Biochemist: The target is an ESAT-6-like protein from Lachnospiraceae, and the site lies along its helices.

Target sequence: MAERMANNLESFNGDIDEYRVHLQQLTDHFNEMITHMSELNSMWEGEAHNDFLSTFEVDKSKTFAMLDDFKKVLSELEFAHTEYSQCENNISNMIEEMSV

Starting antibody Fv: VH: QVQLVQSGAEVKKPGSSVKVSCKSSGGSSSNFVFSWVRQAPGQGLDWMGGIDPNFGAAAYAQKFQGRVTISADIFSNTAYMELNSLTSEDTAVYFCAREKMIALDVLMLVWGQGTTVTVSS VL: QSALTQPPAVSGTPGQRVTISCSGSDSKIGYYDINWYQQFPGTAPKLLIYSYNKRHSVVPDRFSGSKSGTSASLAISGLQSEDEAEYYCAAYSGRYNVHVFGGGTQLTVL

Predicted complex (target, then binder):
Amino acid sequence: MAERMANNLESFNGDIDEYRVHLQQLTDHFNEMITHMSELNSMWEGEAHNDFLSTFEVDKSKTFAMLDDFKKVLSELEFAHTEYSQCENNISNMIEEMSV
Amino acid sequence: QVQLVQSGAEVKKPGSSVKVSCKSSGGSSSNFVFSWVRQAPGQGLDWMGGIDPNFGAAAYAQKFQGRVTISADIFSNTAYMELNSLTSEDTAVYFCAREKMIALDVLMLVWGQGTTVTVSS
Amino acid sequence: QSALTQPPAVSGTPGQRVTISCSGSDSKIGYYDINWYQQFPGTAPKLLIYSYNKRHSVVPDRFSGSKSGTSASLAISGLQSEDEAEYYCAAYSGRYNVHVFGGGTQLTVL
Repeated sequence: MAERMANNLESFNGDIDEYRVHLQQLTDHFNEMITHMSELNSMWEGEAHNDFLSTFEVDKSKTFAMLDDFKKVLSELEFAHTEYSQCENNISNMIEEMSV
Repeated sequence: QVQLVQSGAEVKKPGSSVKVSCKSSGGSSSNFVFSWVRQAPGQGLDWMGGIDPNFGAAAYAQKFQGRVTISADIFSNTAYMELNSLTSEDTAVYFCAREKMIALDVLMLVWGQGTTVTVSS
Repeated sequence: QSALTQPPAVSGTPGQRVTISCSGSDSKIGYYDINWYQQFPGTAPKLLIYSYNKRHSVVPDRFSGSKSGTSASLAISGLQSEDEAEYYCAAYSGRYNVHVFGGGTQLTVL
């Protein structure tokens, strides 16, 4: 039972790590897209793309809000893992103290 | 390699306005959002607002909404902060900073030297 | 009043470990990561810790960060006289595109 709980926590941590990596990749891709759009905007000196740029600003704001929500979920998962790990360590320590 | 150089110290009378500039030089120009942070004598850091010169409308802290105007010139890589209706409580050092998204955060990675604004009669 | 609360001062002696707390008092900001800045008198702040526990590349490894819920801590082990400075926690809300600083903590090395 204790070994199964330890494996579940390790698997949970692995899923958190995978989520963190994918969130970093998504953030990096979004940052690259902003960079490309900034380069494109600097090459065009007119109002020719005003509708496109205003649409991009709205999408940029929505994407920042979405990334913020994903970061909050990640933080909540990391906190939950820490709390479960501390609880498991406390129980394990109590069991060891009882068997002395 | 990236540097931010701010305009010089200012002495102002109550009721006037001040405009501080912040020029970015060196490094890549991509993804450069400017922030403005002030620090009154003996006080903490107080974020005022920021602007992405490539895309945008400025963002403002609620405390400064209506009194501060943040603008930028992509051509010169310079941001500006103008604060109106000055009082002695606006005496402070005004910092600009360049934001950077690193990992999952948006950070003030590079800071200017600060501009001292003194408001006195 | 800042949405991030720090003790106004902490102190320690060389070689000790000290901690500086930073807690959120207002969830309307929508933040959950805490960054830490160090400021020496007469200079601009500089980044120490981002993403609650990651050191900026030139920061000594005796500086470390941690987080529990909406609360974060900066720890300085092996305290040195050169660590005497003001320390600020900060957060960013992508939803509102705003930054928030804590009130600052003066670290004194006795």

Structural biologist: Every structure and binding effect we discuss is computed rather than measured. Numbering is sequential along each chain, and binder residues carry VH or VL.

Biochemist: Is the first trial, VH D52Y/A57W/A103Y/L104I, expected to enhance or reduce affinity?

Structural biologist: It is expected to enhance it, and becomes the parent sequence. The start has no reliable pose. Now VH Trp57 lies against target Phe56, Glu57 and Lys60, while VH Tyr52 grazes Lys60 and Phe64. VH Tyr103 meets target Gln24, and VH Ile104 contacts Leu23 and Lys71, with a backbone hydrogen bond to the lysine. Added aromatic surface probably helps, but no single mutation can take the credit.

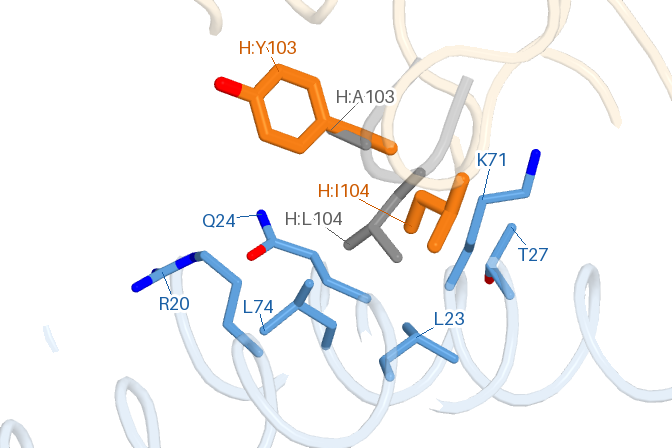
VH L104I/A103Y near target Leu23, Gln24 and Lys71, with old side chains gray, new ones orange and target residues blue. Here and below, any dashes link polar atoms that lie close in one sampled model; the text follows the consensus of the predictions, so the two can differ.

Biochemist: Could you help me understand how VH N54P/W57S with VL Y32L/N97Q affects recognition?

Structural biologist: Predicted recognition suffers badly, and no dependable pose remains. In the parent sequence, VH Asn54 hydrogen-bonds to target Ser38 and Asn41, VH Trp57 covers Phe56, and VL Tyr32 hydrogen-bonds to Asp68. VL Asn97 has no steady partner. Several contacting residues change together, so the cause is unresolved.

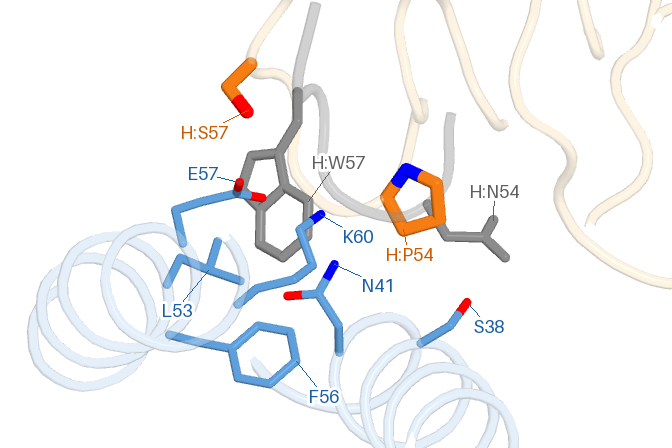
VH W57S/N54P near target Ser38, Asn41, Phe56 and Lys60.

Biochemist: Sort VH W57S/I104L into a bin: stronger binder, weaker binder or no change.

Structural biologist: A much weaker binder, by prediction, with no settled pose. Serine probably cannot replace the broad ring of VH Trp57 against target Phe56, Glu57 and Lys60, although the side chain facing Leu23 and Lys71 changes too.

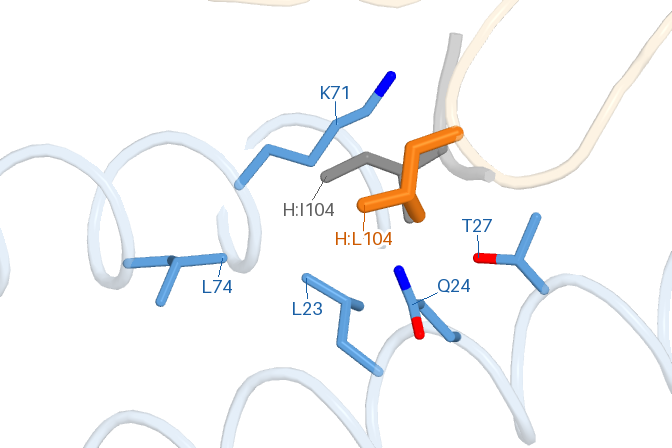
VH I104L near target Leu23, Gln24 and Lys71.

Biochemist: Is VH I104L alone expected to raise or lower affinity?

Structural biologist: It is expected to do neither, so the parent sequence stays. Leucine keeps the contacts with target Leu23 and Lys71, including the backbone hydrogen bond, though VL Tyr32 stops packing against Asp68. That points to VH W57S as the problem in the previous trial.

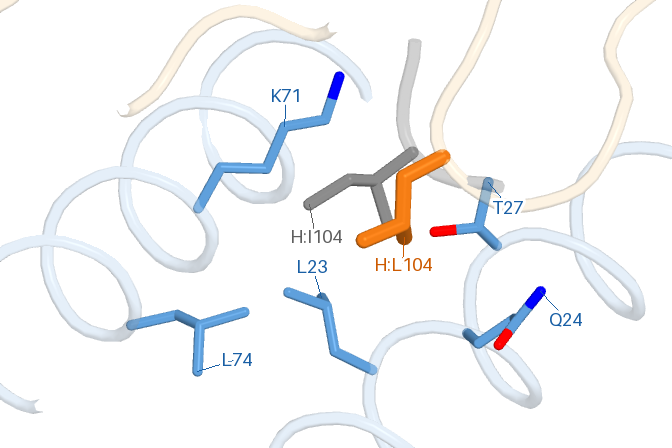
VH I104L beside target Leu23, Thr27, Lys71 and Leu74.

Biochemist: I wonder what VL Y92D does to recognition.

Structural biologist: Modelled recognition suffers greatly, and the pose becomes uncertain. VL Tyr92 only brushes target Phe64 and Lys71, so lost contact hardly explains it. Placing a carboxylate beside a nonpolar ring may be costly.

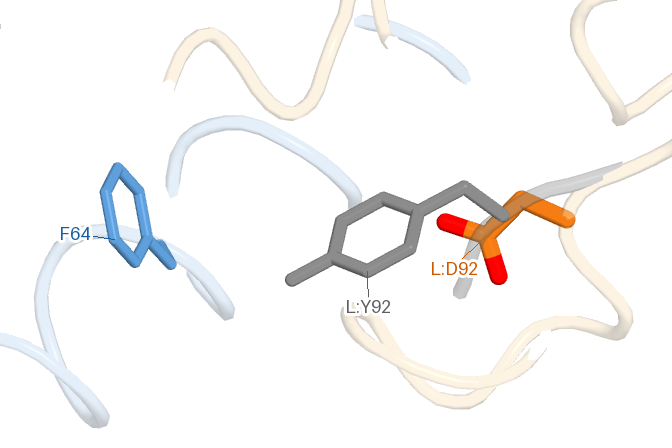
VL Y92D beside target Phe64.

Biochemist: Which bin takes VH M101H/Y103S/I104D with VL Y31Q: stronger, weaker or unchanged?

Structural biologist: Far weaker in the prediction, without a reliable pose. Beforehand, VH Met101 contacts target Thr27, Asn31 and Phe64, VH Tyr103 meets Gln24, VH Ile104 meets Leu23 and Lys71, and VL Tyr31 rests on Lys72 and Glu76. Making them all more polar plausibly removes hydrophobic packing.

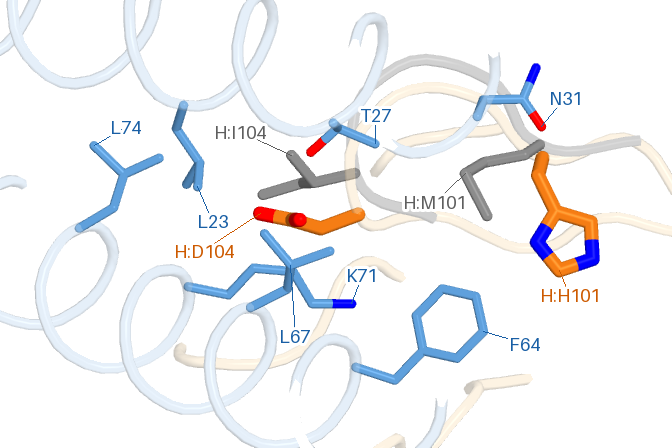
VH M101H/I104D, laid onto the parent sequence's pose, near target Leu23, Phe64 and Lys71.

Biochemist: Should we expect VH D105N to enhance or reduce affinity?

Structural biologist: Neither is expected, and it is not kept. Both side chains just graze target Lys71, so this charge seems dispensable. Elsewhere, that lysine gains packing from VL Tyr32 and a salt bridge with VL Asp33, while VL Tyr31 and Tyr32 lose packing against target Lys72 and Asp68, respectively.

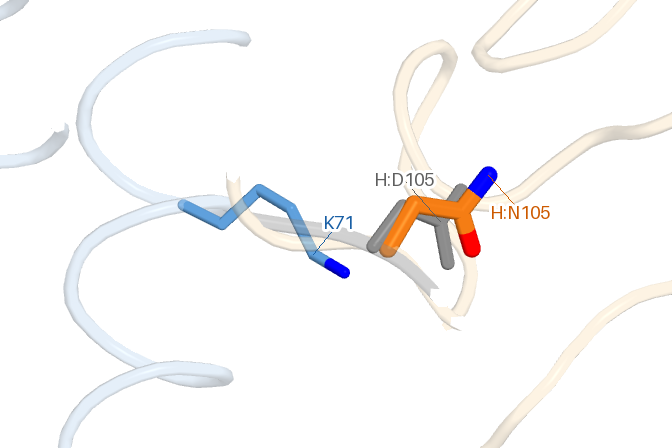
VH D105N beside target Lys71.

Biochemist: Help me understand the effect of VL R95M on recognition.

Structural biologist: Recognition is predicted to suffer, and the pose is no longer clear. VL Arg95 touches target Ala65, makes a backbone hydrogen bond to Asp68 and forms a salt bridge with Asp69. Methionine is also long but lacks the charge, which probably matters beside these acidic residues.

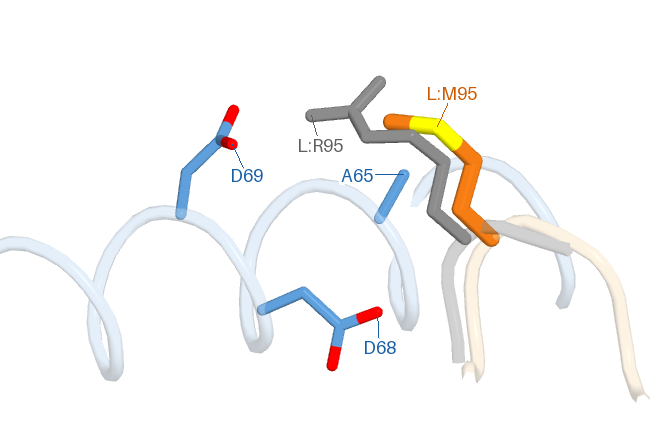
VL R95M near target Ala65, Asp68 and Asp69.

Biochemist: Sort VL Y31P: stronger, weaker or no change?

Structural biologist: No predicted change, so the parent sequence stands. Proline retains the contact with target Lys72 but not Glu76, and VH Met101 loses its packing against target Asn31. The aromatic ring appears unnecessary here.

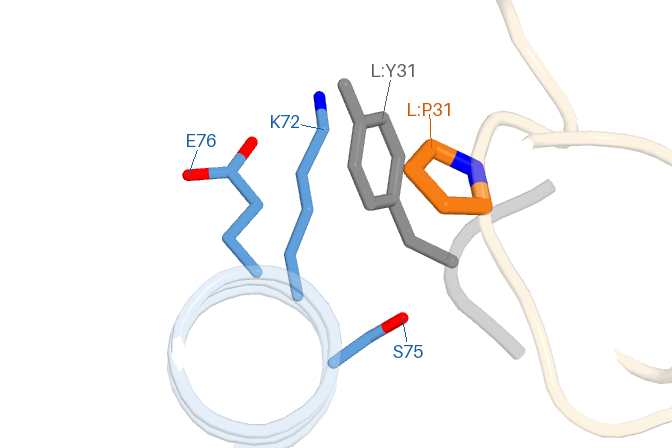
VL Y31P near target Lys72, Ser75 and Glu76.

Biochemist: Is VL Y31F/G94Q expected to be affinity-enhancing or affinity-reducing?

Structural biologist: Expected to be reducing, with no trustworthy pose. VL Tyr31, which contacts target Lys72 and Glu76, tolerates even proline, so suspicion falls on replacing VL Gly94. Glycine's flexibility may let the loop make its backbone hydrogen bond to target Asp68.

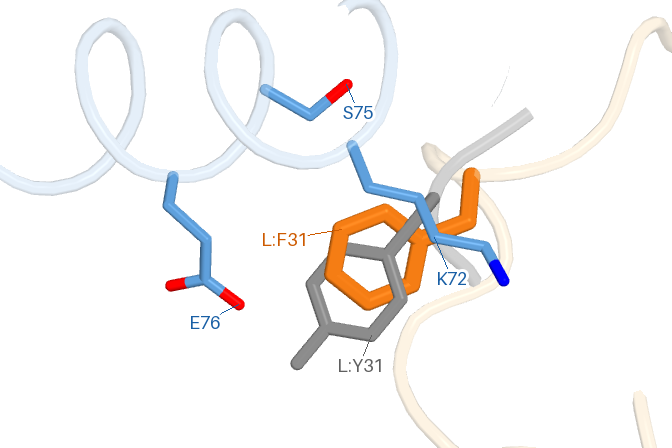
VL Y31F near target Lys72, Ser75 and Glu76.

Biochemist: How does VH S30A/F55M affect recognition of the target?

Structural biologist: Computed recognition suffers. VH Phe55 spans target Ile34, Met37, Ser38, Asn41 and Phe56. Methionine misses Ile34 and Asn41, although VH Tyr52 picks up Ile34. VH Ala30 also loses serine's faint contact with target Ser38. A flat ring probably fills this patch better, though neither mutation is isolated.

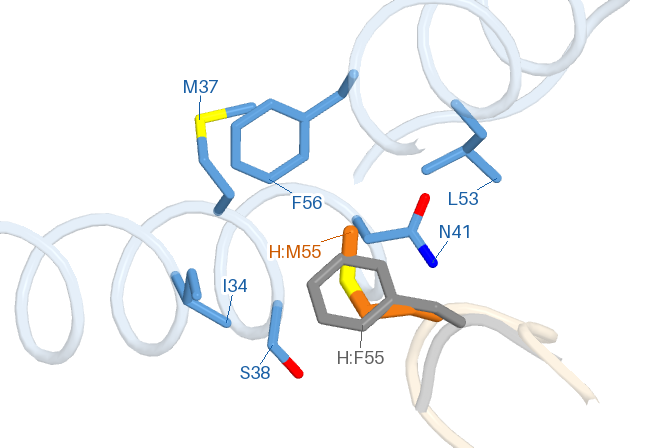
VH F55M near target Ile34, Met37, Asn41 and Phe56.

Biochemist: Where does VH N31Y belong: stronger, weaker or unchanged?

Structural biologist: It is a far stronger predicted binder, and the new parent sequence. VH Asn31 hydrogen-bonds to target Asn31 and Thr35, yet tyrosine makes no lasting contact. Elsewhere, VH Met101 gains target Phe30, VL Tyr32 shifts its packing from Asp68 to Lys71 and Lys72, and VH Phe55 loses Ile34. The benefit may be indirect, since the tyrosine's own contacts do not explain it.

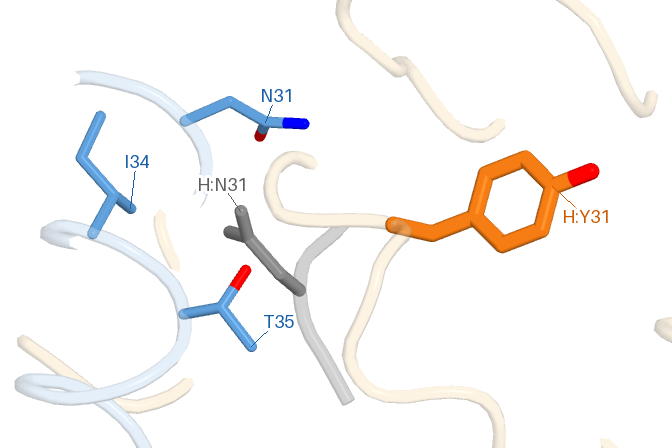
VH N31Y near target Asn31, Ile34 and Thr35.

Biochemist: Is VH L107V with VL N97E expected to enhance or reduce affinity?

Structural biologist: It is expected to enhance it, and both mutations join the parent sequence. Where asparagine has no steady partner, VL Glu97 lies against target Lys60, Ser61 and Phe64, forming a salt bridge with the lysine and a hydrogen bond to the serine. VH position 107 stays out of regular contact. Among other shifts, VL Asp33 pairs with target Lys71 and VL Ser93 loses a hydrogen bond to Asp68. The glutamate is the likelier contributor, but it is not tried alone.

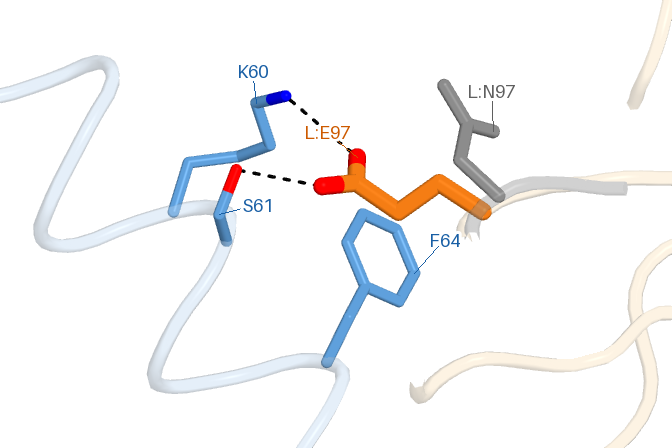
VL N97E near target Lys60, Ser61 and Phe64.

Biochemist: I wonder how recognition responds to VH Y52D/I104L.

Structural biologist: It suffers severely in the prediction. VH Tyr52 leans on target Lys60, whereas aspartate finds no stable contact despite its complementary charge. VH Leu104 keeps the backbone hydrogen bond to target Lys71 but loses packing there, as does VL Tyr32. Since leucine is neutral in an earlier parent sequence, losing the ring is the likelier cause.

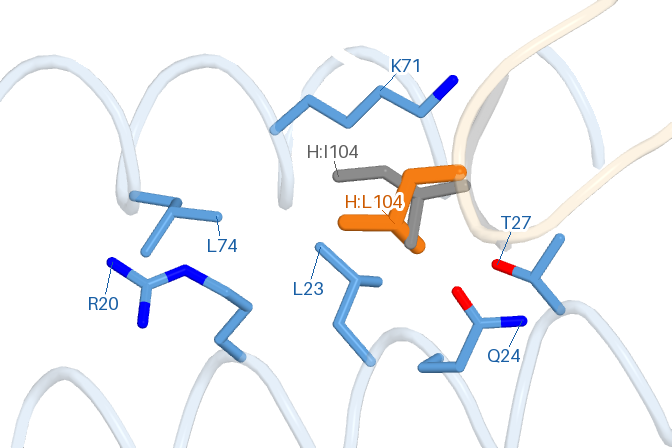
VH I104L near target Arg20, Leu23, Gln24 and Lys71.

Biochemist: Pick a bin for VH I104T with VL G94M: stronger, weaker or no change.

Structural biologist: Weaker, as modelled. VH Thr104 keeps target Leu23 and Lys71 but loses Gln24. VL Met94 reaches target Phe64 and Leu67 but gives up glycine's backbone hydrogen bond to Asp68. Either that loss or threonine's smaller, more polar side chain could outweigh the new packing.

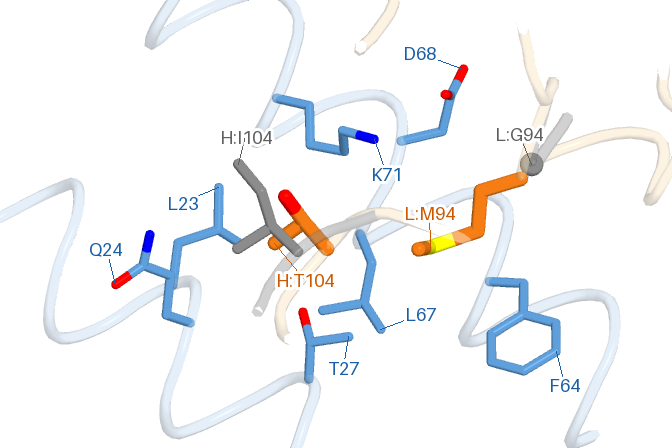
VH I104T and VL G94M near target Leu23, Phe64, Asp68 and Lys71.

Biochemist: Is VL Y92V expected to raise or lower affinity?

Structural biologist: It is expected to lower it sharply. VL Tyr92 now rests against target Phe64, a contact valine fails to hold, and VL Arg95 loses its backbone hydrogen bond to Asp68. With both aspartate and valine faring poorly, the large ring itself seems important, perhaps as support for the loop.

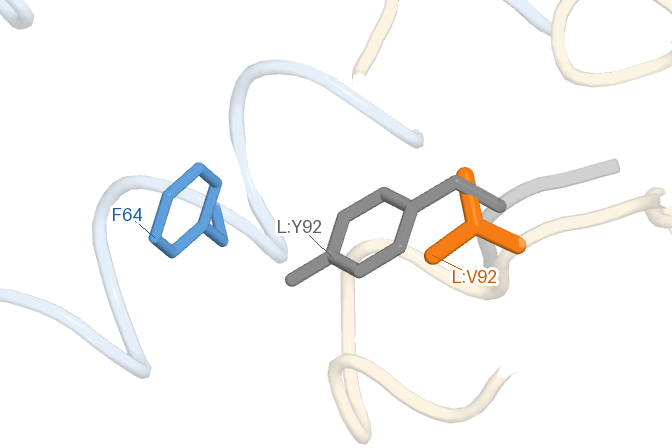
VL Y92V beside target Phe64.

Biochemist: Could you explain what VH Y52F does to recognition?

Structural biologist: Predicted recognition looks essentially the same, so tyrosine stays. Phenylalanine keeps target Lys60 and adds Phe64, while VH Met101 gains Thr27. This suggests the ring matters more than its hydroxyl.

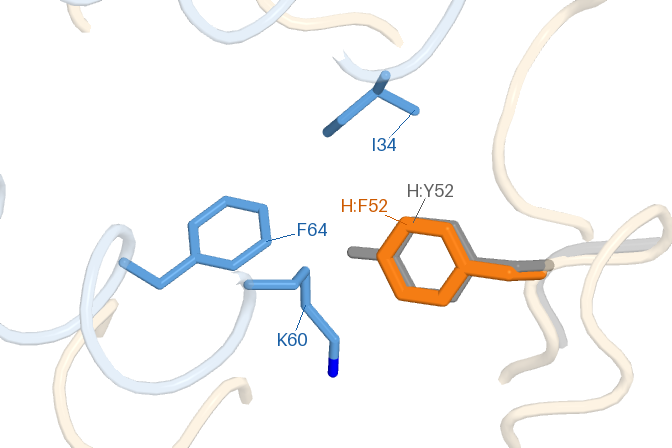
VH Y52F near target Ile34, Lys60 and Phe64.

Biochemist: Sort VH Y52I/F55Y/W57A with VL D33Y: stronger, weaker or unchanged?

Structural biologist: A much weaker predicted binder, in a shifted pose. VH Ala57 loses tryptophan's contacts, VH Ile52 meets target Ile34 instead of Lys60, and VH Tyr55 hydrogen-bonds to Glu57 but leaves Ser38, Asn41 and Leu53. VL Tyr33 trades the salt bridge with target Lys71 for contacts with Ser75 and Glu78, and VH Asn54 loses its hydrogen bonds. The new contacts apparently cannot compensate.

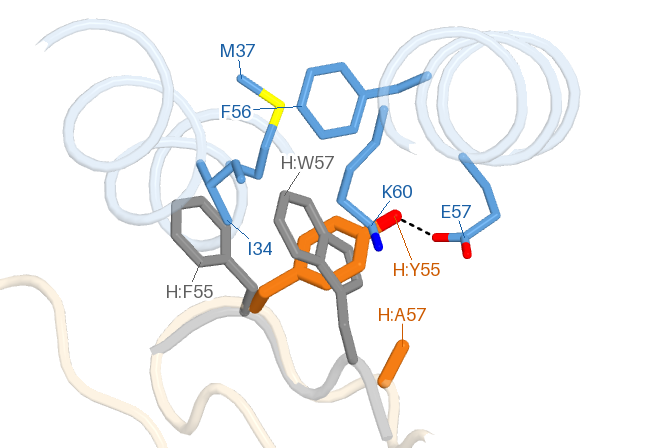
VH F55Y/W57A near target Met37, Phe56, Glu57 and Lys60, with the old binder laid onto the new pose.

Biochemist: Which design is best overall?

Structural biologist: The one carrying VH N31Y/D52Y/A57W/A103Y/L104I/L107V and VL N97E. It is predicted to bind far better than the start, with a confidently modelled interface.

Final sequence: VH: QVQLVQSGAEVKKPGSSVKVSCKSSGGSSSYFVFSWVRQAPGQGLDWMGGIYPNFGWAAYAQKFQGRVTISADIFSNTAYMELNSLTSEDTAVYFCAREKMIYIDVVMLVWGQGTTVTVSS VL: QSALTQPPAVSGTPGQRVTISCSGSDSKIGYYDINWYQQFPGTAPKLLIYSYNKRHSVVPDRFSGSKSGTSASLAISGLQSEDEAEYYCAAYSGRYEVHVFGGGTQLTVL

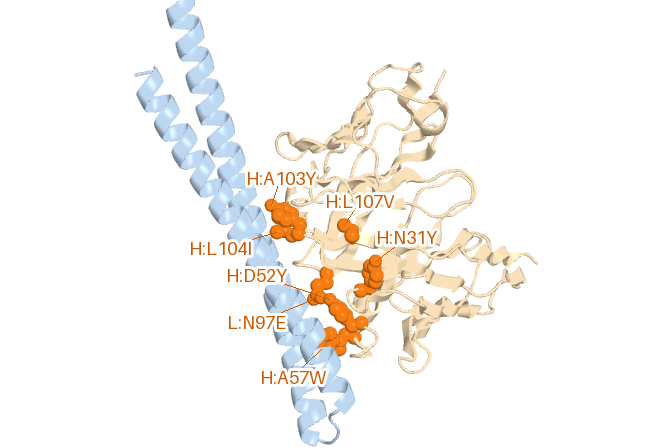
The final complex, with the target pale blue, the binder pale orange and side chains that differ from the start as orange spheres.

Biochemist: So what does this target want from a binder?

Structural biologist: The predictions favor aromatic rings across its helices: VH Phe55 and Trp57 around target Phe56, tyrosine or phenylalanine at VH 52 against Lys60, and VL Tyr92 against Phe64. Nonpolar side chains extend that surface, with VH Met101 by target Phe30 and isoleucine or leucine at VH 104 by Leu23. VH Tyr31 is strongly favored, for unclear reasons.

The favored design also matches charges, pairing VL Glu97 with target Lys60, VL Asp33 with Lys71, VL Arg95 with Asp69 and the framework's VL Lys67 with Glu78. VH Asn54 and VL Gly94 add hydrogen bonds to target Ser38 and Asp68, respectively. VL 31 and VH 105 appear tolerant of change. The predictions argue against small or charged replacements for the central rings, removing the charge at VL 95 and, less certainly, adding a side chain at VL 94 or making VH 101 and 104 polar.